# Side-chain replacements in a nanobody modeled against a plant decarboxylase

The surface covered by the nanobody (VHH) was a largely helical patch, part nonpolar and part charged, on 2-oxo-4-hydroxy-4-carboxy-5-ureidoimidazoline decarboxylase from commelinids. All complexes were computed, and all binding outcomes were predicted from them rather than measured.

Target sequence: MATLTVEDVLRVNGSRRFAVALAAASPFGSLADALLAARRIWRNEVDVPGWLEAFAANPPIGTTSLSISKWSKEEQSVARSTATHSTAQDLSEWNAKYRDKFGFVFLICATGRTAPEVLAELKRRYANTMIVELEIAAEEELKITELRLAKLFSPETAAPRL

Starting nanobody: QVQLVESGGGSVQAGGSLRLSCAASGSTSRLKVMGWFRQAPGKEREGVAALYPNFGLAYYANSVKGRFTVSLDNAKNTVYLQMNSLKPEDTALYYCAAAKNLGYPILDPSNYDYWGQGTQVTVSA

The predicted pose of the binder on its target:
Amino acid sequence: MATLTVEDVLRVNGSRRFAVALAAASPFGSLADALLAARRIWRNEVDVPGWLEAFAANPPIGTTSLSISKWSKEEQSVARSTATHSTAQDLSEWNAKYRDKFGFVFLICATGRTAPEVLAELKRRYANTMIVELEIAAEEELKITELRLAKLFSPETAAPRL
Amino acid sequence: QVQLVESGGGSVQAGGSLRLSCAASGSTSRLKVMGWFRQAPGKEREGVAALYPNFGLAYYANSVKGRFTVSLDNAKNTVYLQMNSLKPEDTALYYCAAAKNLGYPILDPSNYDYWGQGTQVTVSA
Repeated sequence: MATLTVEDVLRVNGSRRFAVALAAASPFGSLADALLAARRIWRNEVDVPGWLEAFAANPPIGTTSLSISKWSKEEQSVARSTATHSTAQDLSEWNAKYRDKFGFVFLICATGRTAPEVLAELKRRYANTMIVELEIAAEEELKITELRLAKLFSPETAAPRL
Repeated sequence: QVQLVESGGGSVQAGGSLRLSCAASGSTSRLKVMGWFRQAPGKEREGVAALYPNFGLAYYANSVKGRFTVSLDNAKNTVYLQMNSLKPEDTALYYCAAAKNLGYPILDPSNYDYWGQGTQVTVSA
């Protein structure tokens, strides 16, 4: 059984509304149980302000800041290693356009995606309406949350020190 | 830029109603959130209500839910705050605010870029 604190969940998803609800639903008997609860809570119990709070906690794709988390670096590793100078410049420009249009950062679960693939998706999604894009961003945040929950339950993360 | 001008403040007896208006001018097409804040003497500025125009969503402080309604007239670029069942504790200087980016919490004044000068609301017992 795994008991989660609010702070544990905030490492996984930046919404306090989500973190309080998921921590209160713990302990979980397995990762699978935690994922089911996270999915239900995110889709049905977190309102739009709570979604937007979580979005704001994610760094833009291609951020070079040394303050970017280890988990964010791993999630973006393929995109970071496949970025050319011109692709990185295009990502920066289109991230700014996206944020200007929608009011939140471009959000995509980047695991396994190349920089050109991320850029293509950014350009495609830029054409969406506000409501369509909000719902897509919320589902991408859920995918990121699921990956980070799996990392939190990892034997390496939970391994005892002697 | 964006300029915000409030109007509609005044004095009213407890249980009464007032309607505040906030006329927005300038580069208003990029505004993502508009809100109402208030500050009573000796207290911190607090969020009252906010509207996400592009999502059609409105949010309220718990202290005003069911009594206050925020709305937008896009044709006039004007945000309204209808205040019903007013109480003496609603007495404050009321500010209109707006932002180009979505900040959180939505009722946190630090997340707003543009501010009006305020309109006084006084509710007598």

The patch drew on three stretches of the target: D47 to A56, R99 to F104, and M130 to L134. Numbering runs sequentially along each chain and follows no antibody scheme. Every replacement was in the nanobody's binding loops (CDRs), and each mutant was built from and compared with the baseline, the best design up to that point. The first baseline was the starting nanobody, which could not be placed reliably on the target.

## Y52→V

Y52→V in CDR2 ranked lower than the baseline. It exchanged a large aromatic side chain for a short, branched one, but neither design had a dependable position on the target, so no lost contact could be identified.

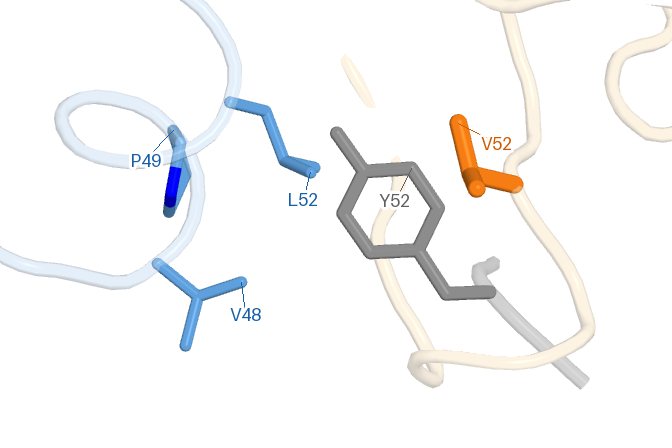
Y52→V near target V48, P49 and L52, with the old side chain in gray, the new one in orange and target residues in blue. Each close-up shows one of several predicted models, with close polar atoms joined by dashes; the text goes by what most predictions agree on, which may be fewer bonds.

## Y52→I, F55→H, K100→R and Y104→F

Combining Y52→I and F55→H in CDR2 with K100→R and Y104→F in CDR3 reduced predicted binding. CDR2 lost one ring and had another made more polar, while CDR3 kept its charge and lost a hydroxyl. The complex was too uncertain to show which change mattered.

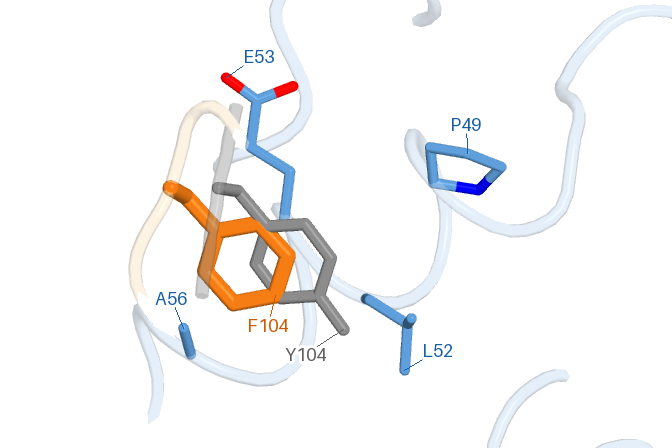
Y104→F beside target P49, L52, E53 and A56.

## K32→D, Y59→K, N101→Y and Y104→N

With K32→D in CDR1, Y59→K in CDR2, and N101→Y and Y104→N in CDR3, the nanobody was less likely to bind, by the model. The set reversed one charge, added another and relocated a tyrosine within CDR3. No trustworthy contacts emerged to explain the result.

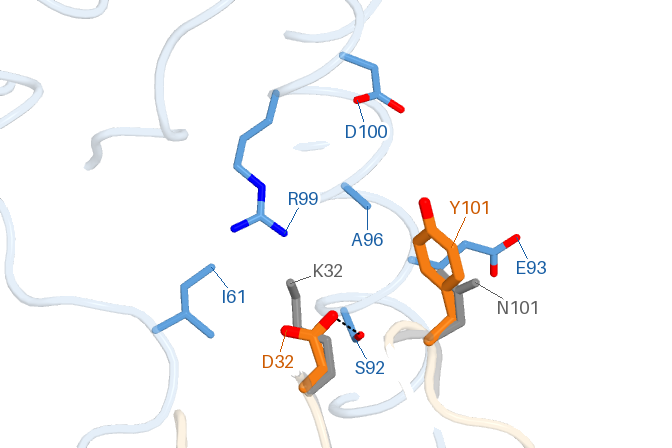
K32→D and N101→Y in an overlay of the two designs, with target I61, S92, E93, A96, R99 and D100.

## Y52→K, N54→E, Y59→R and L102→E

The mutant carrying Y52→K, N54→E and Y59→R in CDR2 and L102→E in CDR3 ranked lower. Four neutral side chains became charged. Burying charge without a partner is costly, though with the placement unresolved this was only a possible reason.

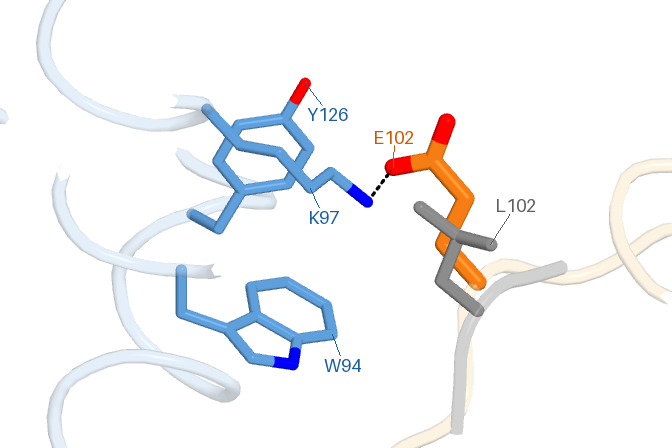
L102→E with the two designs superimposed, near target W94, K97 and Y126.

## Y52→R, N54→R, Y59→S and L102→K

Y52→R, N54→R, Y59→S and L102→K, at the same CDR2 and CDR3 positions, reduced predicted binding. The orientation again remained uncertain. This set added only positive charge whereas the previous one mixed signs, so their shared loss of aromatic and aliphatic surface may have mattered more than net charge.

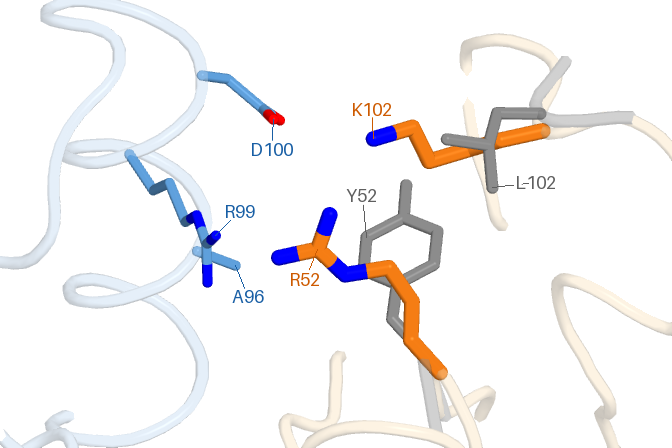
L102→K and Y52→R in an overlay of the two designs, with target A96, R99 and D100.

## N111→D

N111→D in CDR3 ranked below the baseline. An amide became a negatively charged group of nearly the same shape, and the poorly defined complex offered no explanation.

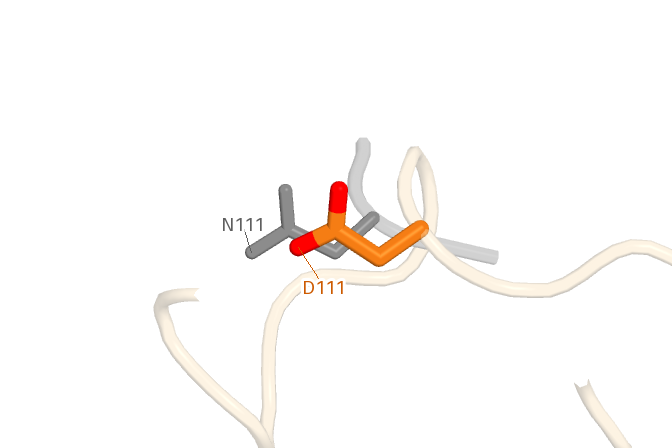
N111→D, with no target residue near enough to draw.

## R30→K, L57→R, L102→F and Y104→W

Together, R30→K in CDR1, L57→R in CDR2, and L102→F and Y104→W in CDR3 made binding less likely in the model. CDR1 kept its charge, CDR2 gained one and CDR3 gained aromatic bulk, without settling the nanobody on the target. Their effects could not be separated.

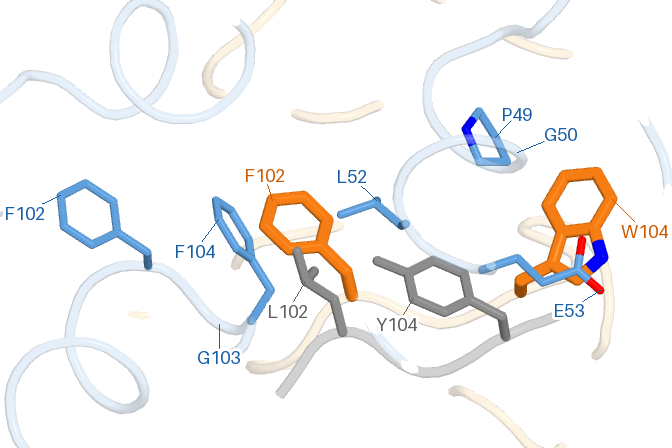
Y104→W and L102→F among target P49, G50, L52, E53, F102, G103 and F104.

## K100→S

Predicted binding with K100→S in CDR3 was reduced. A long, positive side chain gave way to a small, polar one, but neither could be assigned a partner on the target.

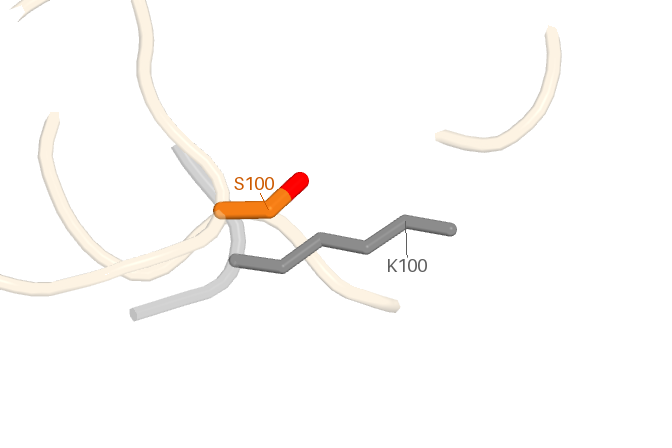
K100→S, with no target residue within drawing distance.

## Y59→V

The CDR2 replacement Y59→V ranked lower. Valine kept nonpolar character but lacked the ring and hydroxyl. Tyrosine's reach or shape may therefore have been useful, although the geometry was too doubtful to confirm this.

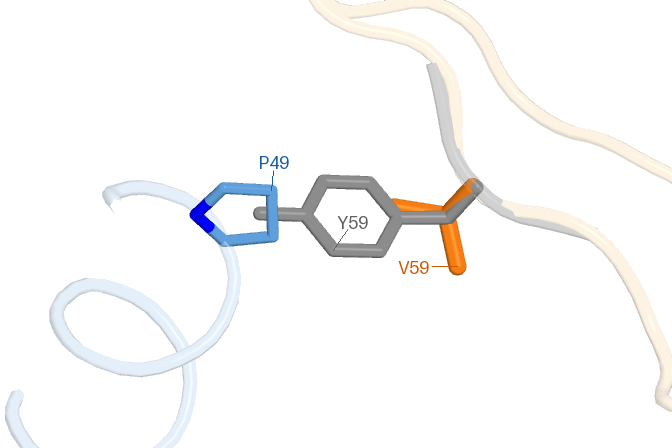
Y59→V near target P49, with the two designs superimposed.

## R30→F, Y52→K, F55→L and Y104→K

A mutant with R30→F in CDR1, Y52→K and F55→L in CDR2, and Y104→K in CDR3 was less likely to bind, by the model. Two tyrosines became lysines, an arginine became aromatic and a phenylalanine became aliphatic. With no credible arrangement of the complex, the cause remained open.

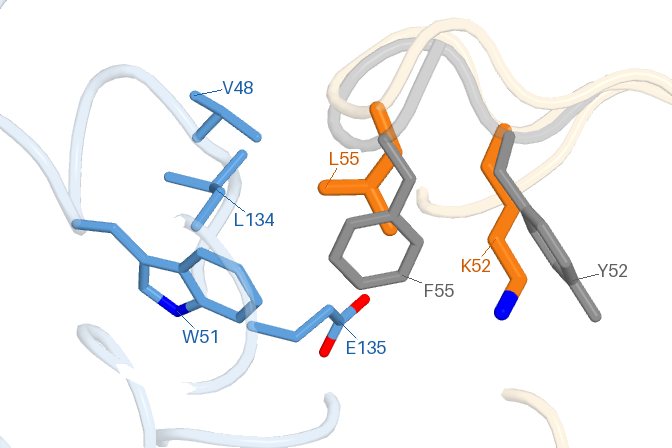
F55→L and Y52→K in an overlay of the two designs, with target V48, W51, L134 and E135.

## N54→S

N54→S in CDR2 reduced predicted binding. It shortened a polar side chain, and no reliable contacts accounted for the decline. The starting nanobody remained the baseline.

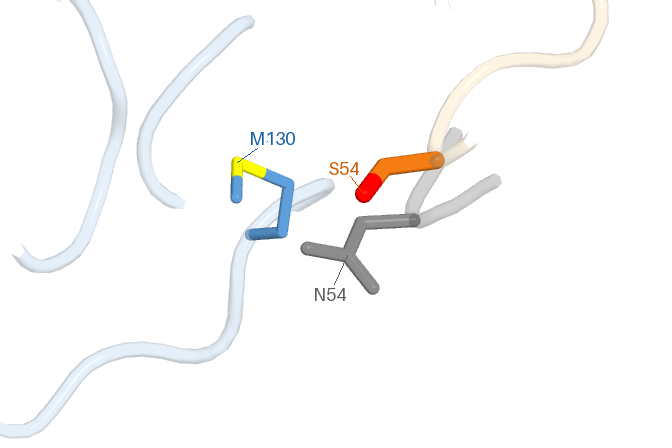
N54→S beside target M130.

## P105→L

P105→L in CDR3 ranked higher and became the baseline. The nanobody now took a position definite enough for its contacts to be read, yet L105 itself made no consistent contact with the target. The benefit was presumably indirect: proline restricts the backbone, and removing it may have let CDR3 present neighboring residues more favorably.

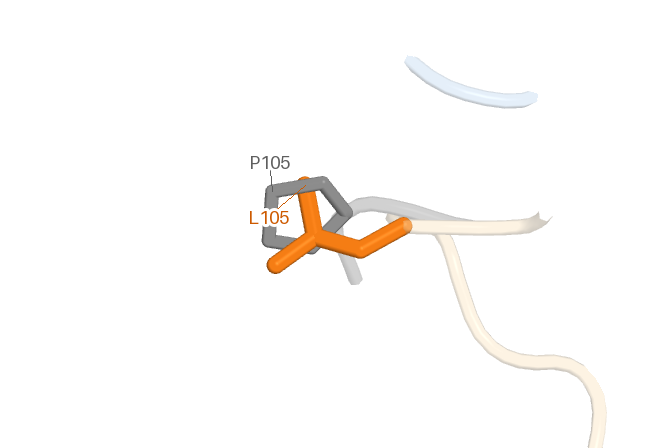
P105→L, with no target residue close enough to show.

## V33→T, N54→H, F55→Y and G103→L

Adding V33→T in CDR1, N54→H and F55→Y in CDR2, and G103→L in CDR3 improved predicted binding, and all four were carried forward.

The clearest change was at nanobody position 55. F55 had rested against target V48, M130, I131 and L134. Y55 gave up V48, kept the others and formed a hydrogen bond to the backbone of M130. Nanobody H54 lay against target M130, as N54 had. Position 33 had no persistent target contact before or after, and nanobody L103 only grazed target L52, like the glycine it replaced. The hydrogen bond or a change in loop shape could have helped, but no single replacement could be credited.

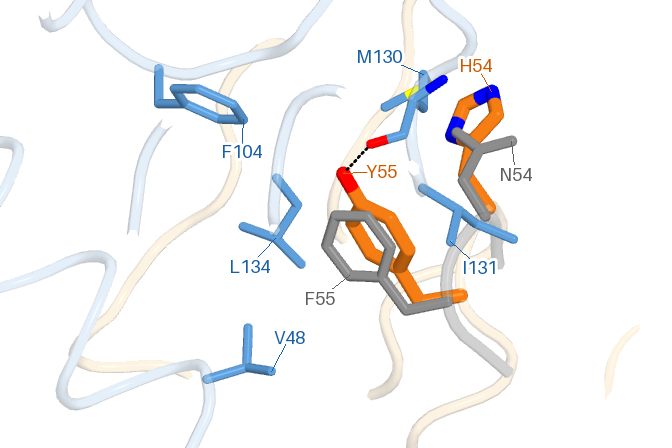
F55→Y and N54→H with target V48, F104, M130, I131 and L134.

## Y55→L

With Y55→L in CDR2, the nanobody was more likely to bind, by the model, and this mutant became the baseline. L55 lost the hydrogen bond to the backbone of target M130 but still nestled against M130, I131 and L134. Elsewhere, nanobody L102 gained packing against target M130 and lost its packing against target G103.

The hydrogen bond was thus dispensable. A compact aliphatic side chain may have fitted this nonpolar cluster better than tyrosine, or allowed L102 to settle closer. Leucine had also appeared at position 55 in a lower-ranked mutant, but alongside three other replacements and on the starting sequence.

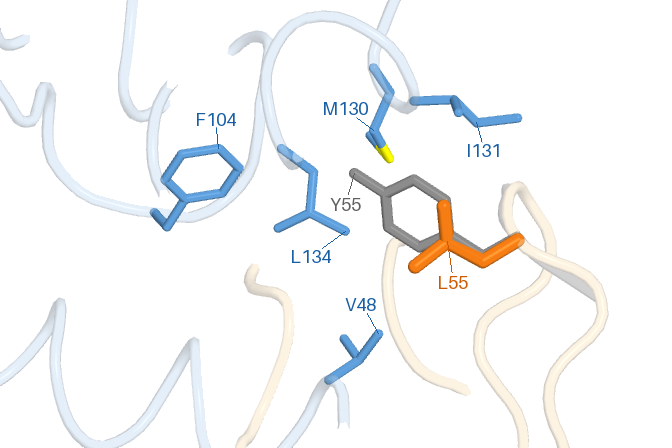
Y55→L with target V48, F104, M130, I131 and L134.

## K32→R

K32→R in CDR1 ranked lower and was not kept. Nanobody K32 had formed hydrogen bonds to the backbone of target D100 and K101 while lying against target F102, G103 and M130. Arginine retained only the K101 bond and the M130 contact. Since both side chains are positive, shape was the likelier cause: lysine's small ammonium tip may have fitted among the backbone carbonyls better than arginine's broad, flat end.

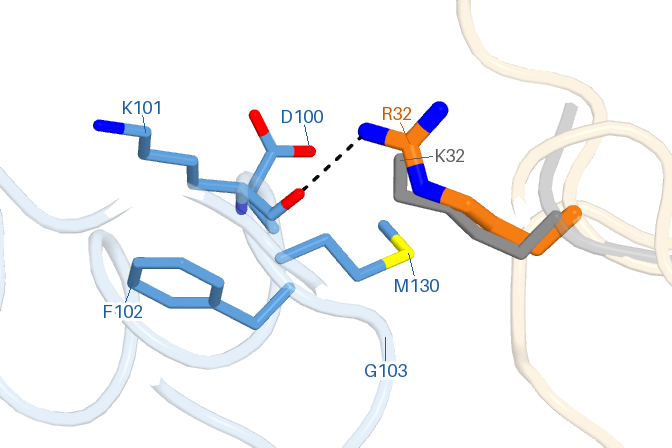
K32→R beside target D100, K101, F102, G103 and M130.

## K32→A, Y52→S, K100→W and Y104→P

K32→A in CDR1, Y52→S in CDR2, and K100→W and Y104→P in CDR3 together greatly reduced predicted binding, and the nanobody could no longer be placed reliably.

In the baseline, K32 bonded to the target backbone, Y52 covered target V48, P49 and L52, and Y104 covered target P49, L52, E53 and A56. Nanobody K100 only brushed target G103. Alanine cannot make lysine's side-chain hydrogen bonds, and serine and proline offer much less surface than tyrosine. Several supports were probably lost at once, though their individual weights were unknown.

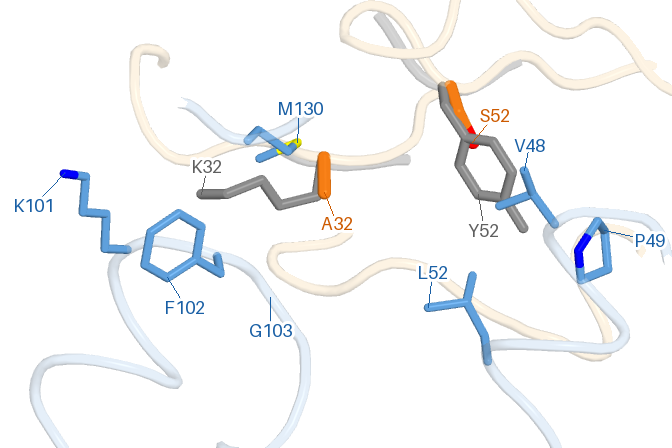
K32→A and Y52→S in an overlay of the two designs, with target V48, P49, L52, K101, F102, G103 and M130.

## L102→A

The CDR3 replacement L102→A ranked far lower than the baseline. Nanobody L102 had touched target L52, F104 and M130, bridging all three stretches of the patch, and its backbone had formed a hydrogen bond with that of target G103. Alanine kept only the L52 contact. Nanobody K32 also lost its bond to the backbone of target D100 and its packing against target G103.

Alanine is capable of the same backbone hydrogen bond, so its disappearance suggested that the leucine side chain held the loop in place and helped seat CDR1 as well.

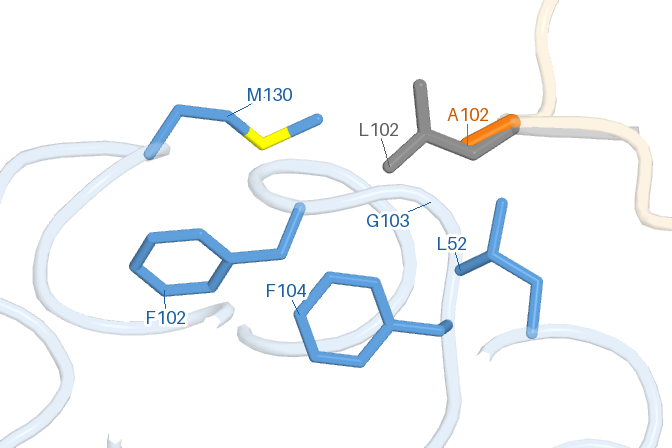
L102→A among target L52, F102, G103, F104 and M130.

## L55→G, L57→I, N101→T and Y104→S

With L55→G and L57→I in CDR2 and N101→T and Y104→S in CDR3, binding was far less likely by the model, and the complex lost its defined arrangement. Glycine removed the side chain that had met target M130, I131 and L134, and serine removed the ring that had lain along target P49 to A56. The other changes were milder: nanobody L57 had contacted target V48, and N101 had only skimmed target R99 and G103. The two truncations were plausible causes, but neither was tested alone.

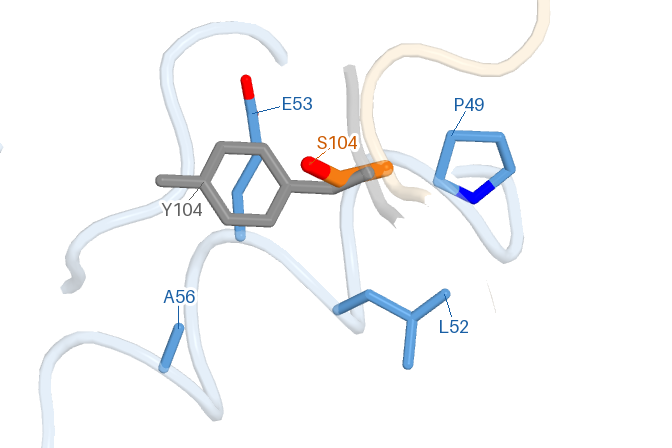
Y104→S beside target P49, L52, E53 and A56.

## The design with V33→T, N54→H, F55→L, G103→L and P105→L

The best design was the baseline established by Y55→L. It ranked far higher than the starting nanobody, and its interface was predicted with moderate confidence.

Final nanobody: QVQLVESGGGSVQAGGSLRLSCAASGSTSRLKTMGWFRQAPGKEREGVAALYPHLGLAYYANSVKGRFTVSLDNAKNTVYLQMNSLKPEDTALYYCAAAKNLLYLILDPSNYDYWGQGTQVTVSA

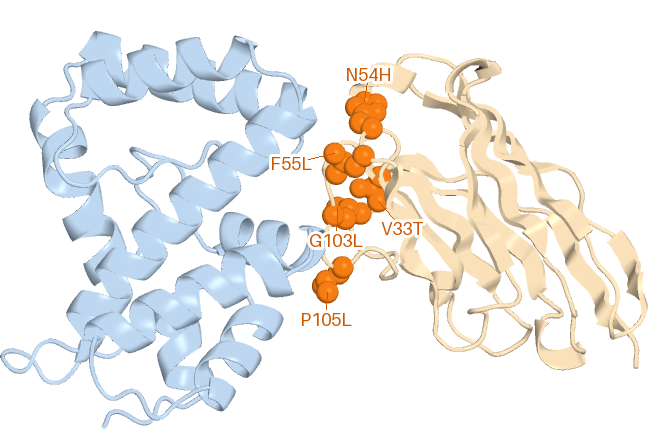
The whole complex, with the target in pale blue, the nanobody in pale orange and side chains that differ from the start as orange spheres.

Against this target, the predictions favored a nonpolar center with positive residues to one side. The best-supported choices were leucine at nanobody position 102, long enough to bridge target L52, F104 and M130, and lysine at 32, bonding to the backbone of target D100 and K101. Nanobody R30 added a salt bridge to target D100. Tyrosines at 52, 59 and 104, together with L57, covered the target helix from V48 to A56. Leucine was preferred to tyrosine at 55, facing target M130, I131 and L134, with nanobody H54 alongside. Leucine was also preferred to proline at 105, despite making no lasting contact.

The predictions argued against shrinking nanobody L102 to alanine, treating arginine as equivalent to K32, and replacing Y52 or Y59 with valine. They also disfavored combinations that traded several of the aromatic and aliphatic contact residues for small or charged ones.